The target was a putative nucleotidyltransferase with an HDIG domain from Halanaerobium, possibly represented here by a single domain.

Target sequence: MDNEMNLILLLFEGHDLHNQKHAQKTAIFAEMIGEELKMSEAEIELLKKGALLHDVGKFLLPHDILNKPGKLDKVEKEVVSEHPEIGANLLEEAGYDQRIIEIAKYHHEWWDGSGYPEGLKGDQIPQMAQIISIISAFDVMTSSNIYSSIKSIESALIELADYSGLQFSPRLVEVFSKIVRREVV

Starting binder sequence: SRVEEILRLFEEAAEALDRGDPRETLRLIARLLRIGFTEDEAREVGRRVEASGDDRLRWLFALVAFLKAL

This is the structural model for those sequences.
């Protein structure tokens, strides 16, 4: 990694939504789940980069909304919901691999089709985006930040299972939970 | 100069961000990504951004530099 990567990681650390530990943890889990699914080394590197970049569109949202204490109102939530498409556009303009662009665009799609921006359902959602949505949710549940309380690993795994078949792919929840229980618990 | 033009685009992007206009911010950042900075231009813009003490410019410059580093 070069000086530019170090600078952007420091900016992520200064941003309430992401920090250096979050980037490291999501990359580690991306590698582990990619290995379990027998992805190639090249695919694992794309997945890790997508994990780092999936929320990049948030850098262009108003900081007073992103750093607001408490709950966002309906208008503010609509502004935040633009970040997948903004991030995808940024990554496309920067010349990134289409699979990374798709992670940024679709990581808020739900397995049951009730997500956004397009309402993709099941296997319509790129698998790498499905993976990143699970990893990101798990990290939020198990990490300290201004938007959520710390959850135990066991509580986080239970919540992933509760949303299996709704927010998350049942197969990928099963694979990820196996990895967490093997490597972390 | 080209450096001054690049700096003005960063300043405009920072102002759009402050106004809460993410689509205008995106348009300006996309333009910066397309412009194609030389290494010398990037170095001088970075120096000027750091000297400015403006955290918005530091932040946006770091984002553009990161995305260009492919």
């Amino acid at each position: 990694m070069d000086n530019e990567m170090n600078l952007i990681l420091l900016l992520f650390e200064g941003h309430d939504l992401h920090n250096q530990k979050h980037a490291q943890k999501t990359a580690i889990f991306a590698e582990m789940i990619g290995e379990e699914l027998k992805m190639s080394e090249a695919e694992i590197e794309l997945l890790k980069k997508g994990a780092l970049l999936h929320d990049v569109g948030k850098f262009l949202l108003p900081h007073d909304i992103l750093n607001k204490p408490g709950k966002l109102d309906k208008v503010e939530k609509e502004v935040v919901s633009e970040h997948p498409e903004i991030g995808a556009n940024l990554l496309e303009e920067a010349g990134y691999d289409q699979r990374i662009i798709e992670i940024a665009k679709y990581h808020h799609e739900w397995w049951d089709g009730s997500g956004y921006p397009e309402g993709l359902k099941g296997d319509q959602i790129p698998q790498m985006a499905q993976i990143i949505s699970i990893i990101s949710a798990f990290d939020v549940m198990t990490s300290s930040n201004i938007y959520s309380s710390i959850k135990s690993i066991e509580s986080a795994l239970i919540e992933l299972a509760d949303y299996s078949g709704l927010q998350f792919s049942p197969r990928l929840v099963e694979v990820f939970s196996k990895i967490v229980r093997r490597e972390v618990v | 100069s080209r450096v001054e033009e690049i700096l003005r685009l960063f300043e405009e992007a920072a102002e759009a961000l402050d106004r809460g206009d993410p689509r205008e911010t995106l348009r300006l950042i996309a333009r910066l990504l397309r412009i194609g900075f030389t290494e010398d231009e990037a170095r001088e813009v970075g120096r000027r951004v750091e000297a400015s003490g403006d955290d918005r410019l530091r932040w946006l410059f770091a984002l553009v530099a990161f995305l260009k580093a492919l």

All structures and changes in binding were computed, and none was measured in the laboratory.

## Variant 1: A62E

A62, in helix 4 of the binder, only grazed target I8 and L11. A62E was predicted to give a far better binder than its parent, the starting design. The glutamate lay against target H15 and hydrogen-bonded to it, so the longer side chain probably reached a polar partner unavailable to alanine. Helix 2 may also have contributed: binder R23 gained a salt bridge with target E85, L26 met target I86 and I29 met target L60, although L33 left target A94. This variant became the parent.

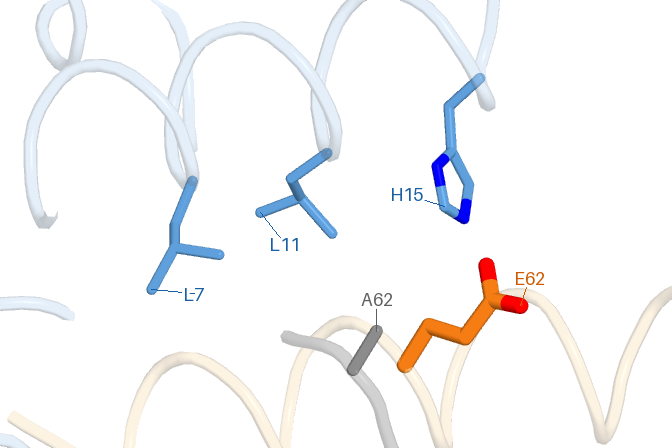
A62E near target L7, L11 and H15, with the old side chain in gray, the new one in orange and target residues in blue. The close-ups each come from a single predicted structure, whose polar contacts are dashed; the text goes by what most predictions agree on, which may be fewer bonds.

## Variant 2: L17E

L17, in binder helix 1, rested on target L60 and L61. The computed verdict on L17E was a severely impaired binder. No reliable bound arrangement emerged, so new contacts could not be assigned. A negative charge may have been too costly to bury beside the target's leucines. The parent was retained.

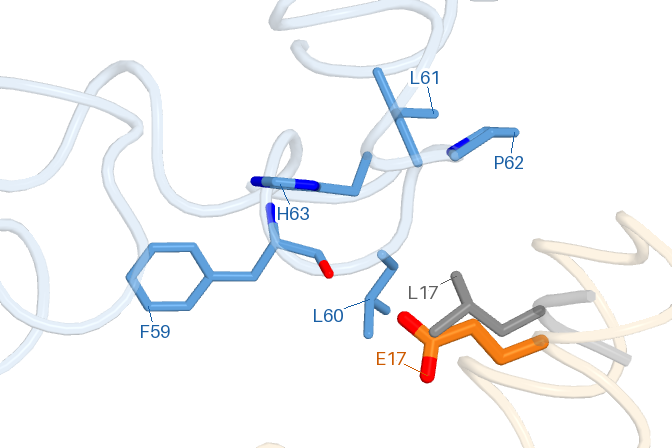
L17E with target F59, L60, L61, P62 and H63.

## Variant 3: W59M

W59, in binder helix 4, contacted target H15, F59 and H63. It also hydrogen-bonded through its own backbone to H15, and to the backbone of F59. With W59M, affinity was expected to rise. Methionine stayed against target H15 and F59 but gave up H63 and the hydrogen bonds, while binder E62 lost its packing against H15 and kept its hydrogen bond. These losses did not explain the gain, though a slim, flexible side chain may have fitted more easily than the rigid indole. W59M was carried forward alongside A62E.

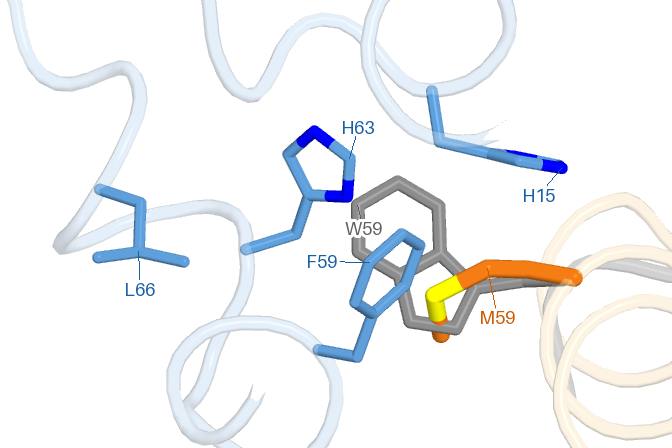
W59M with target H15, F59, H63 and L66.

## Variant 4: L70F

L70, the binder's last residue, lay just beyond helix 4 and touched target E4 and Y96. With L70F in place, the binder matched the parent in the prediction. Phenylalanine kept the contact with target E4 and exchanged Y96 for L7, apparently trading one nonpolar surface for another of similar value. The substitution was not adopted.

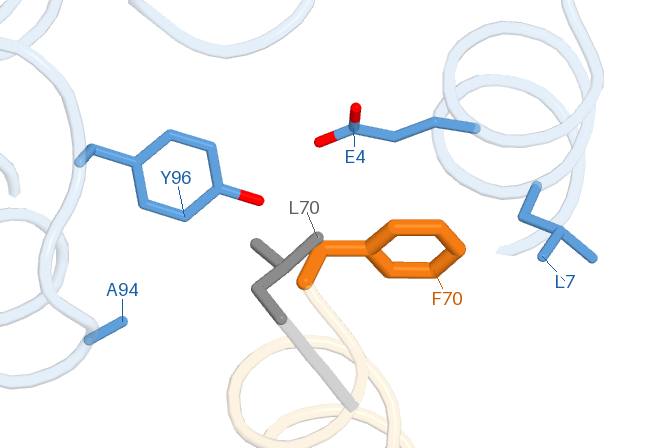
L70F with target E4, L7, A94 and Y96.

## Variant 5: L70E

The same terminal leucine, next to target E4 and Y96, was changed to glutamate. In modelled binding, L70E left the binder on par with the parent. E70 remained against target Y96 and formed a salt bridge with target K49, but also came close to the like charge of target E4. The attraction and repulsion may have cancelled. Elsewhere, binder E62, F66 and L67 gained contacts with target L11, L53 and Y96, respectively, and L67 left target A94. The parent was unchanged.

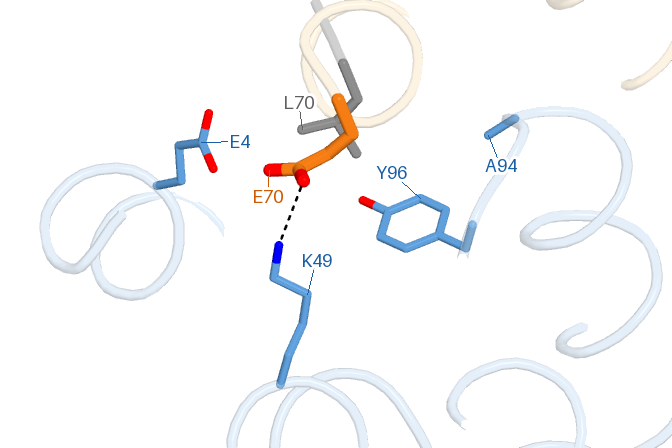
L70E with target E4, K49, A94 and Y96.

## Variant 6: L70V

Valine was next placed at binder position 70, where leucine spanned target E4 and Y96. According to the model, L70V probably lowered affinity. Valine touched only target Y96, while binder F66 shifted from target L11 to L53 and binder L63 picked up L11. Leucine, phenylalanine and glutamate had all extended to another partner, so reach may have mattered more here than hydrophobicity. L70 was kept.

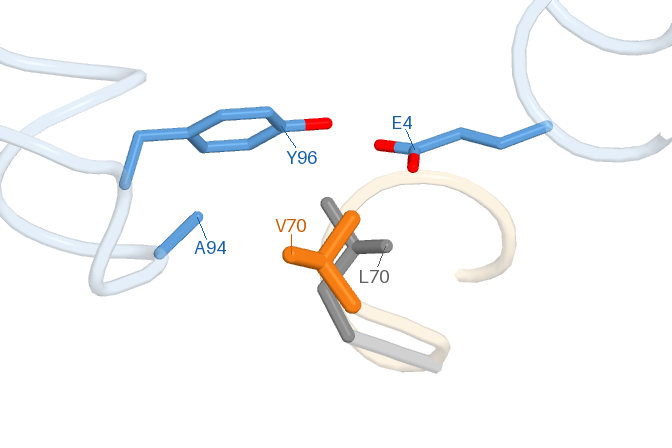
L70V with target E4, A94 and Y96.

## Variant 7: L60M

Binder L60, in helix 4, made only marginal contact with the target's own L60. L60M was predicted to give a far poorer binder than the parent. The methionine found no persistent partner on the target. Binder L17 and P22 both lost target L61 and binder L67 lost target L90, although L33 regained target A94. These scattered changes suggested that the leucine helped hold the binder's helices in position, a role that methionine filled less well. The substitution was discarded.

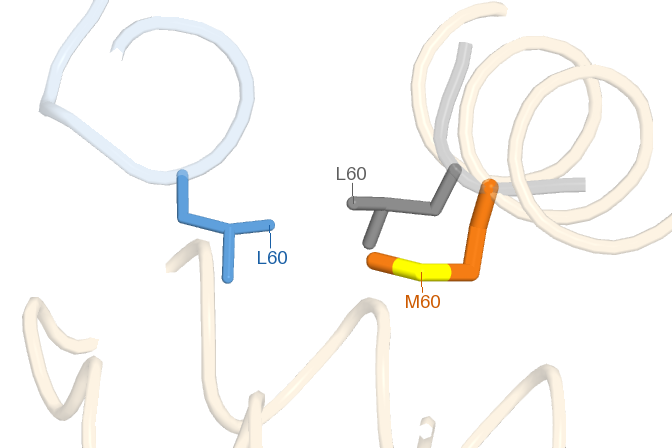
Binder L60M with target L60.

## Variant 8: E62Q

Binder E62, acquired in the first variant, was hydrogen-bonded to target H15. For E62Q, the predicted verdict was an equivalent binder. Glutamine preserved the hydrogen bond, which suggested that the position needed a polar group at this distance from the backbone and could do without the charge. E62 stayed in the parent.

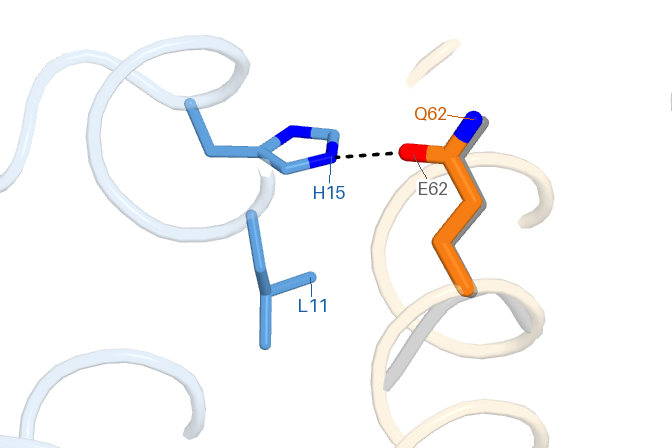
E62Q with target L11 and H15.

## Variant 9: P22A

P22, in binder helix 2, sat against target L61. With P22A, affinity was expected to hold steady. Alanine only brushed target L60, L61, E82 and I86, so the proline's contact probably contributed little. The substitution was not carried forward.

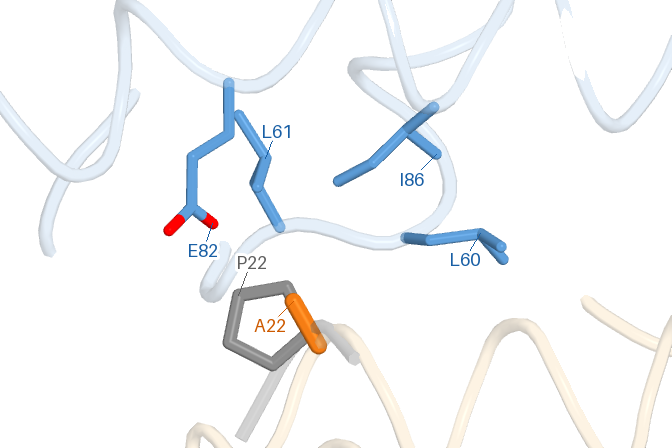
P22A with target L60, L61, E82 and I86.

## Variant 10: L33R

L33, further along binder helix 2, leaned on target E93. With L33R in place, the modelled binder fell far short of the parent. Arginine contacted target E93 and A94 and hydrogen-bonded to the E93 backbone, but formed no salt bridge. Binder P22 gained target I86, whereas binder L17, L63 and L67 lost target L61, F59 and L90, respectively. Accommodating the long, charged side chain probably disturbed nonpolar packing across the interface, outweighing the local hydrogen bond. L33 was retained.

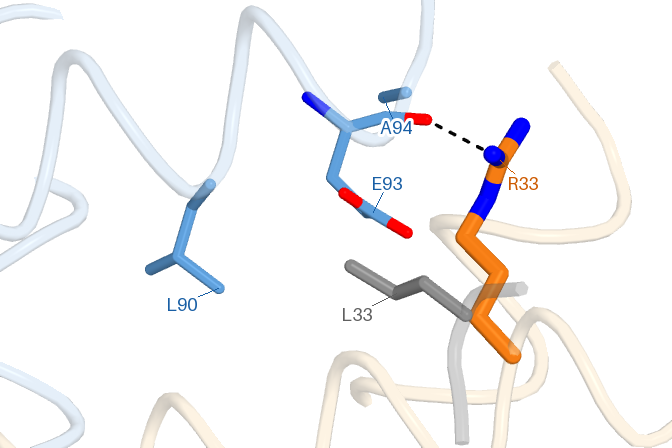
L33R with target L90, E93 and A94.

## Variant 11: L67I

L67, near the end of binder helix 4, was seated against target L90 and A94. In predicted binding, L67I made the binder greatly inferior to the parent. The complex could not be modelled with confidence, leaving no contacts to interpret. Isoleucine matches leucine in size but branches next to the backbone, which may have suited this helical position poorly. The parent was kept.

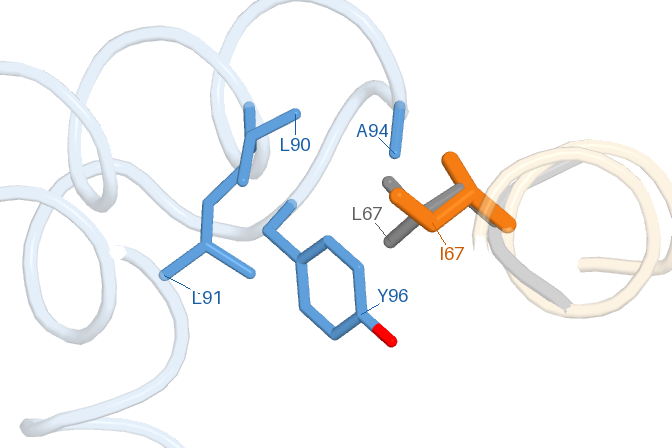
L67I with target L90, L91, A94 and Y96.

## Variant 12: L63I

Binder L63, a turn earlier in helix 4, contacted target F59. Per the model, L63I sharply lowered affinity. Isoleucine still touched target F59, and binder M59 gained target H63, so the contacts did not account for the decline. As at position 67, β-branching may have strained the helix or its close packing. The substitution was dropped.

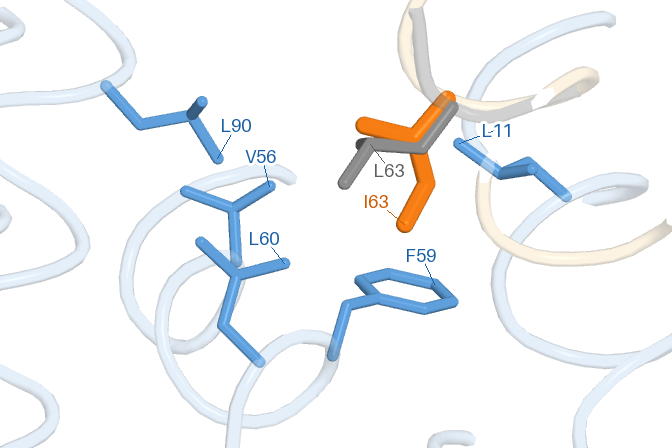
L63I with target L11, V56, F59, L60 and L90.

## Variant 13: R58F

R58, in binder helix 4, was only just in contact with target H15. R58F gave a binder predicted to be about as good as the parent. The phenyl ring settled against target H15, but that residue was already engaged by binder M59 and E62, and further packing at this edge seemingly added little. R58 was left in place.

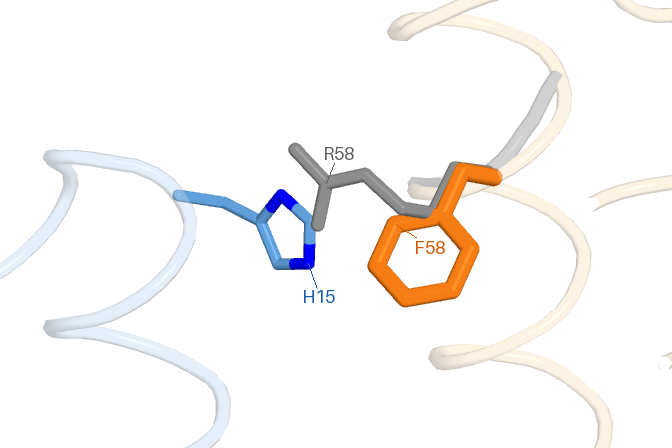
R58F with target H15.

## Variant 14: L17H

Binder L17, on target L60 and L61, was replaced with histidine. The computed verdict on L17H was a binder comparable to the parent. Histidine kept the contact with target L60 and hydrogen-bonded to the backbone of target F59 and L61. Binder L67 gained target Y96, and binder I29 lost target L60. The hydrogen bonds probably compensated for reduced nonpolar contact, suggesting that glutamate had fared badly here because of its charge rather than polarity alone. The parent was unchanged.

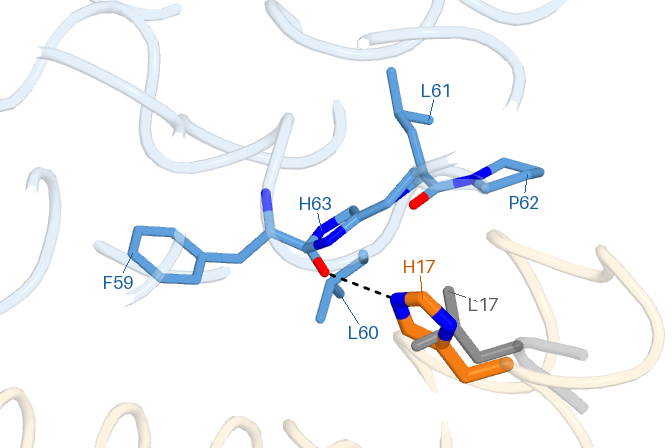
L17H with target F59, L60, L61, P62 and H63.

## Variant 15: L26E

L26, in binder helix 2, touched target L60, I86, N89 and L90. With L26E, affinity was expected to increase. Glutamate gave up the target leucines, stayed against I86 and N89, and hydrogen-bonded to N89. Binder L33 gained target L90, binder R34 drew against target E93, and binder L67 moved from target L90 and A94 to Y96. The position appeared to border the hydrophobic patch, where glutamate's methylenes could cover I86 while its carboxylate met the asparagine amide. This variant became the parent, carrying L26E, W59M and A62E.

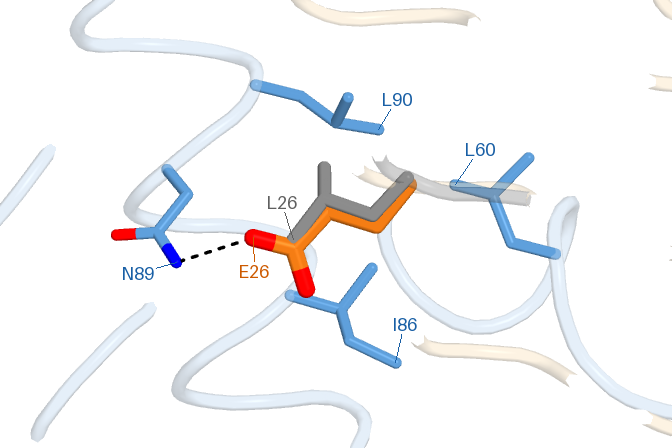
L26E with target L60, I86, N89 and L90.

## Variant 16: L67I

L67I was revisited in the new parent, in which binder L67 rested on target Y96. With the substitution in place, the binder underperformed the parent in the prediction. Isoleucine contacted target V56 and L90 and made a hydrogen bond through its backbone to Y96. Binder L70 gained a contact with target L53 and a hydrogen bond from its own backbone to target K49. The added contacts did not explain the decline, which was milder than before but again consistent with a preference for leucine's shape. L67 was retained.

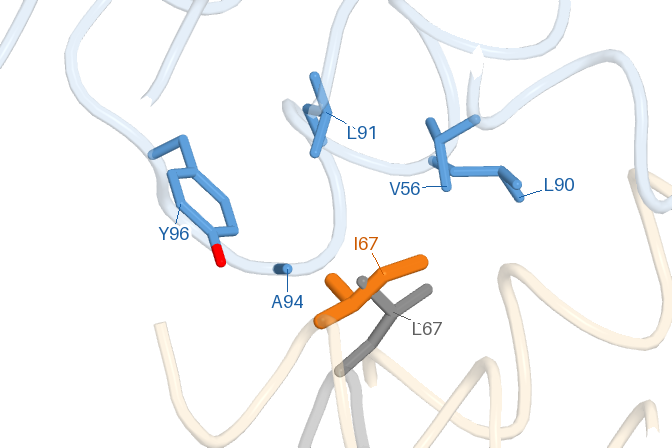
L67I with target V56, L90, L91, A94 and Y96.

## Variant 17: L17H

L17H was also repeated in this parent, where binder L17 still lay on target L60 and L61. In computed binding, it left the binder level with the parent. Histidine again touched target L60 and hydrogen-bonded to the backbone of target F59 and L61, supporting the idea of an even exchange of packing for polar contacts. It was not adopted.

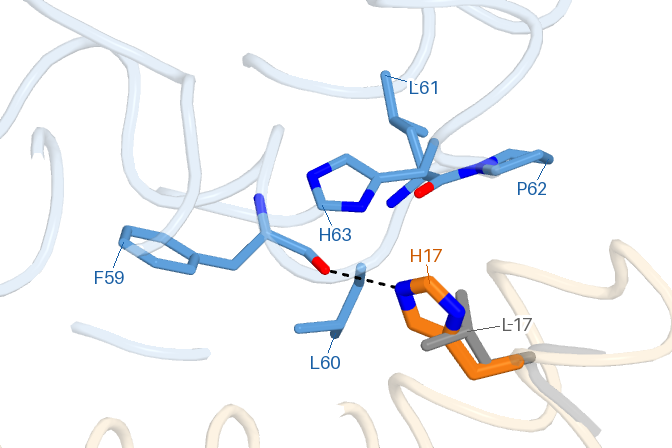
L17H in the L26E background, with target F59, L60, L61, P62 and H63.

## Variant 18: T25V

T25, in binder helix 2, abutted target L60. According to the model, T25V probably did not alter affinity. Valine, which has nearly the shape of threonine, kept that contact, although binder I29 lost its own contact with target L60. The threonine hydroxyl thus appeared dispensable, with nothing gained by replacing it with a methyl group. The parent was retained.

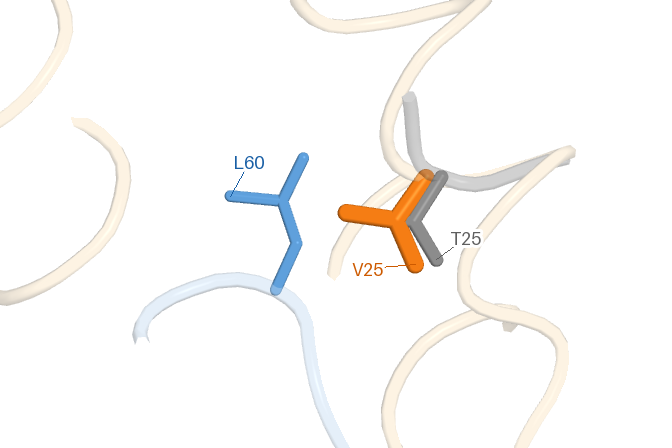
T25V with target L60.

## Final design and target preferences

The best design was variant 15, which combined L26E, W59M and A62E. It had a confidently modelled interface and was predicted to bind far better than the starting design.

Final binder sequence: SRVEEILRLFEEAAEALDRGDPRETERLIARLLRIGFTEDEAREVGRRVEASGDDRLRMLFELVAFLKAL

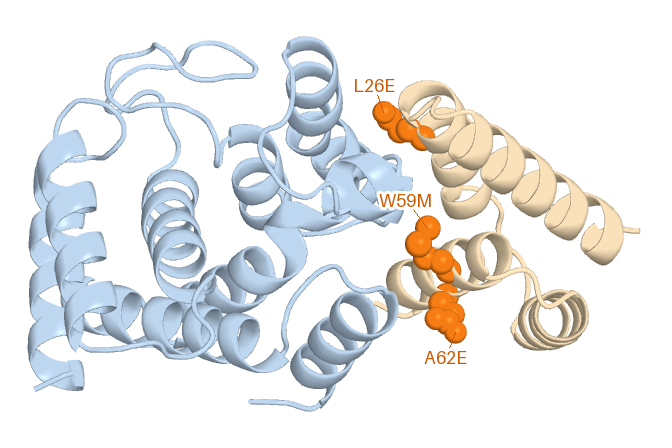
The final complex, with the target in pale blue, the binder in pale orange and the side chains that differ from the start as orange spheres.

The predictions favored a hydrophobic center bordered by well-placed polar groups. From binder helix 4, M59, L63, F66 and L67 covered target L7, I8, L11, L53, F59 and Y96. Methionine was preferred to tryptophan at position 59, and leucine to isoleucine at 63 and 67. From helix 2, I29 and L33 covered target L60 and L90. At the border, the predictions favored glutamate or glutamine at binder position 62 for target H15, and glutamate at 26 for target N89. Binder R23 and R34 formed salt bridges with target E85 and E93, although these arginines, like I29 and F66, were never varied.

Other binder positions were more permissive. Position 17 accepted leucine or histidine against target L60 and the adjoining loop, and position 70 accepted leucine, phenylalanine or glutamate. P22A, T25V and R58F each made little predicted difference.

The predictions disfavored glutamate at binder position 17, arginine at 33 and the β-branched residues tried at 63, 67 and 70. They also disfavored methionine in place of binder L60, which seemed to support the interface while hardly touching the target.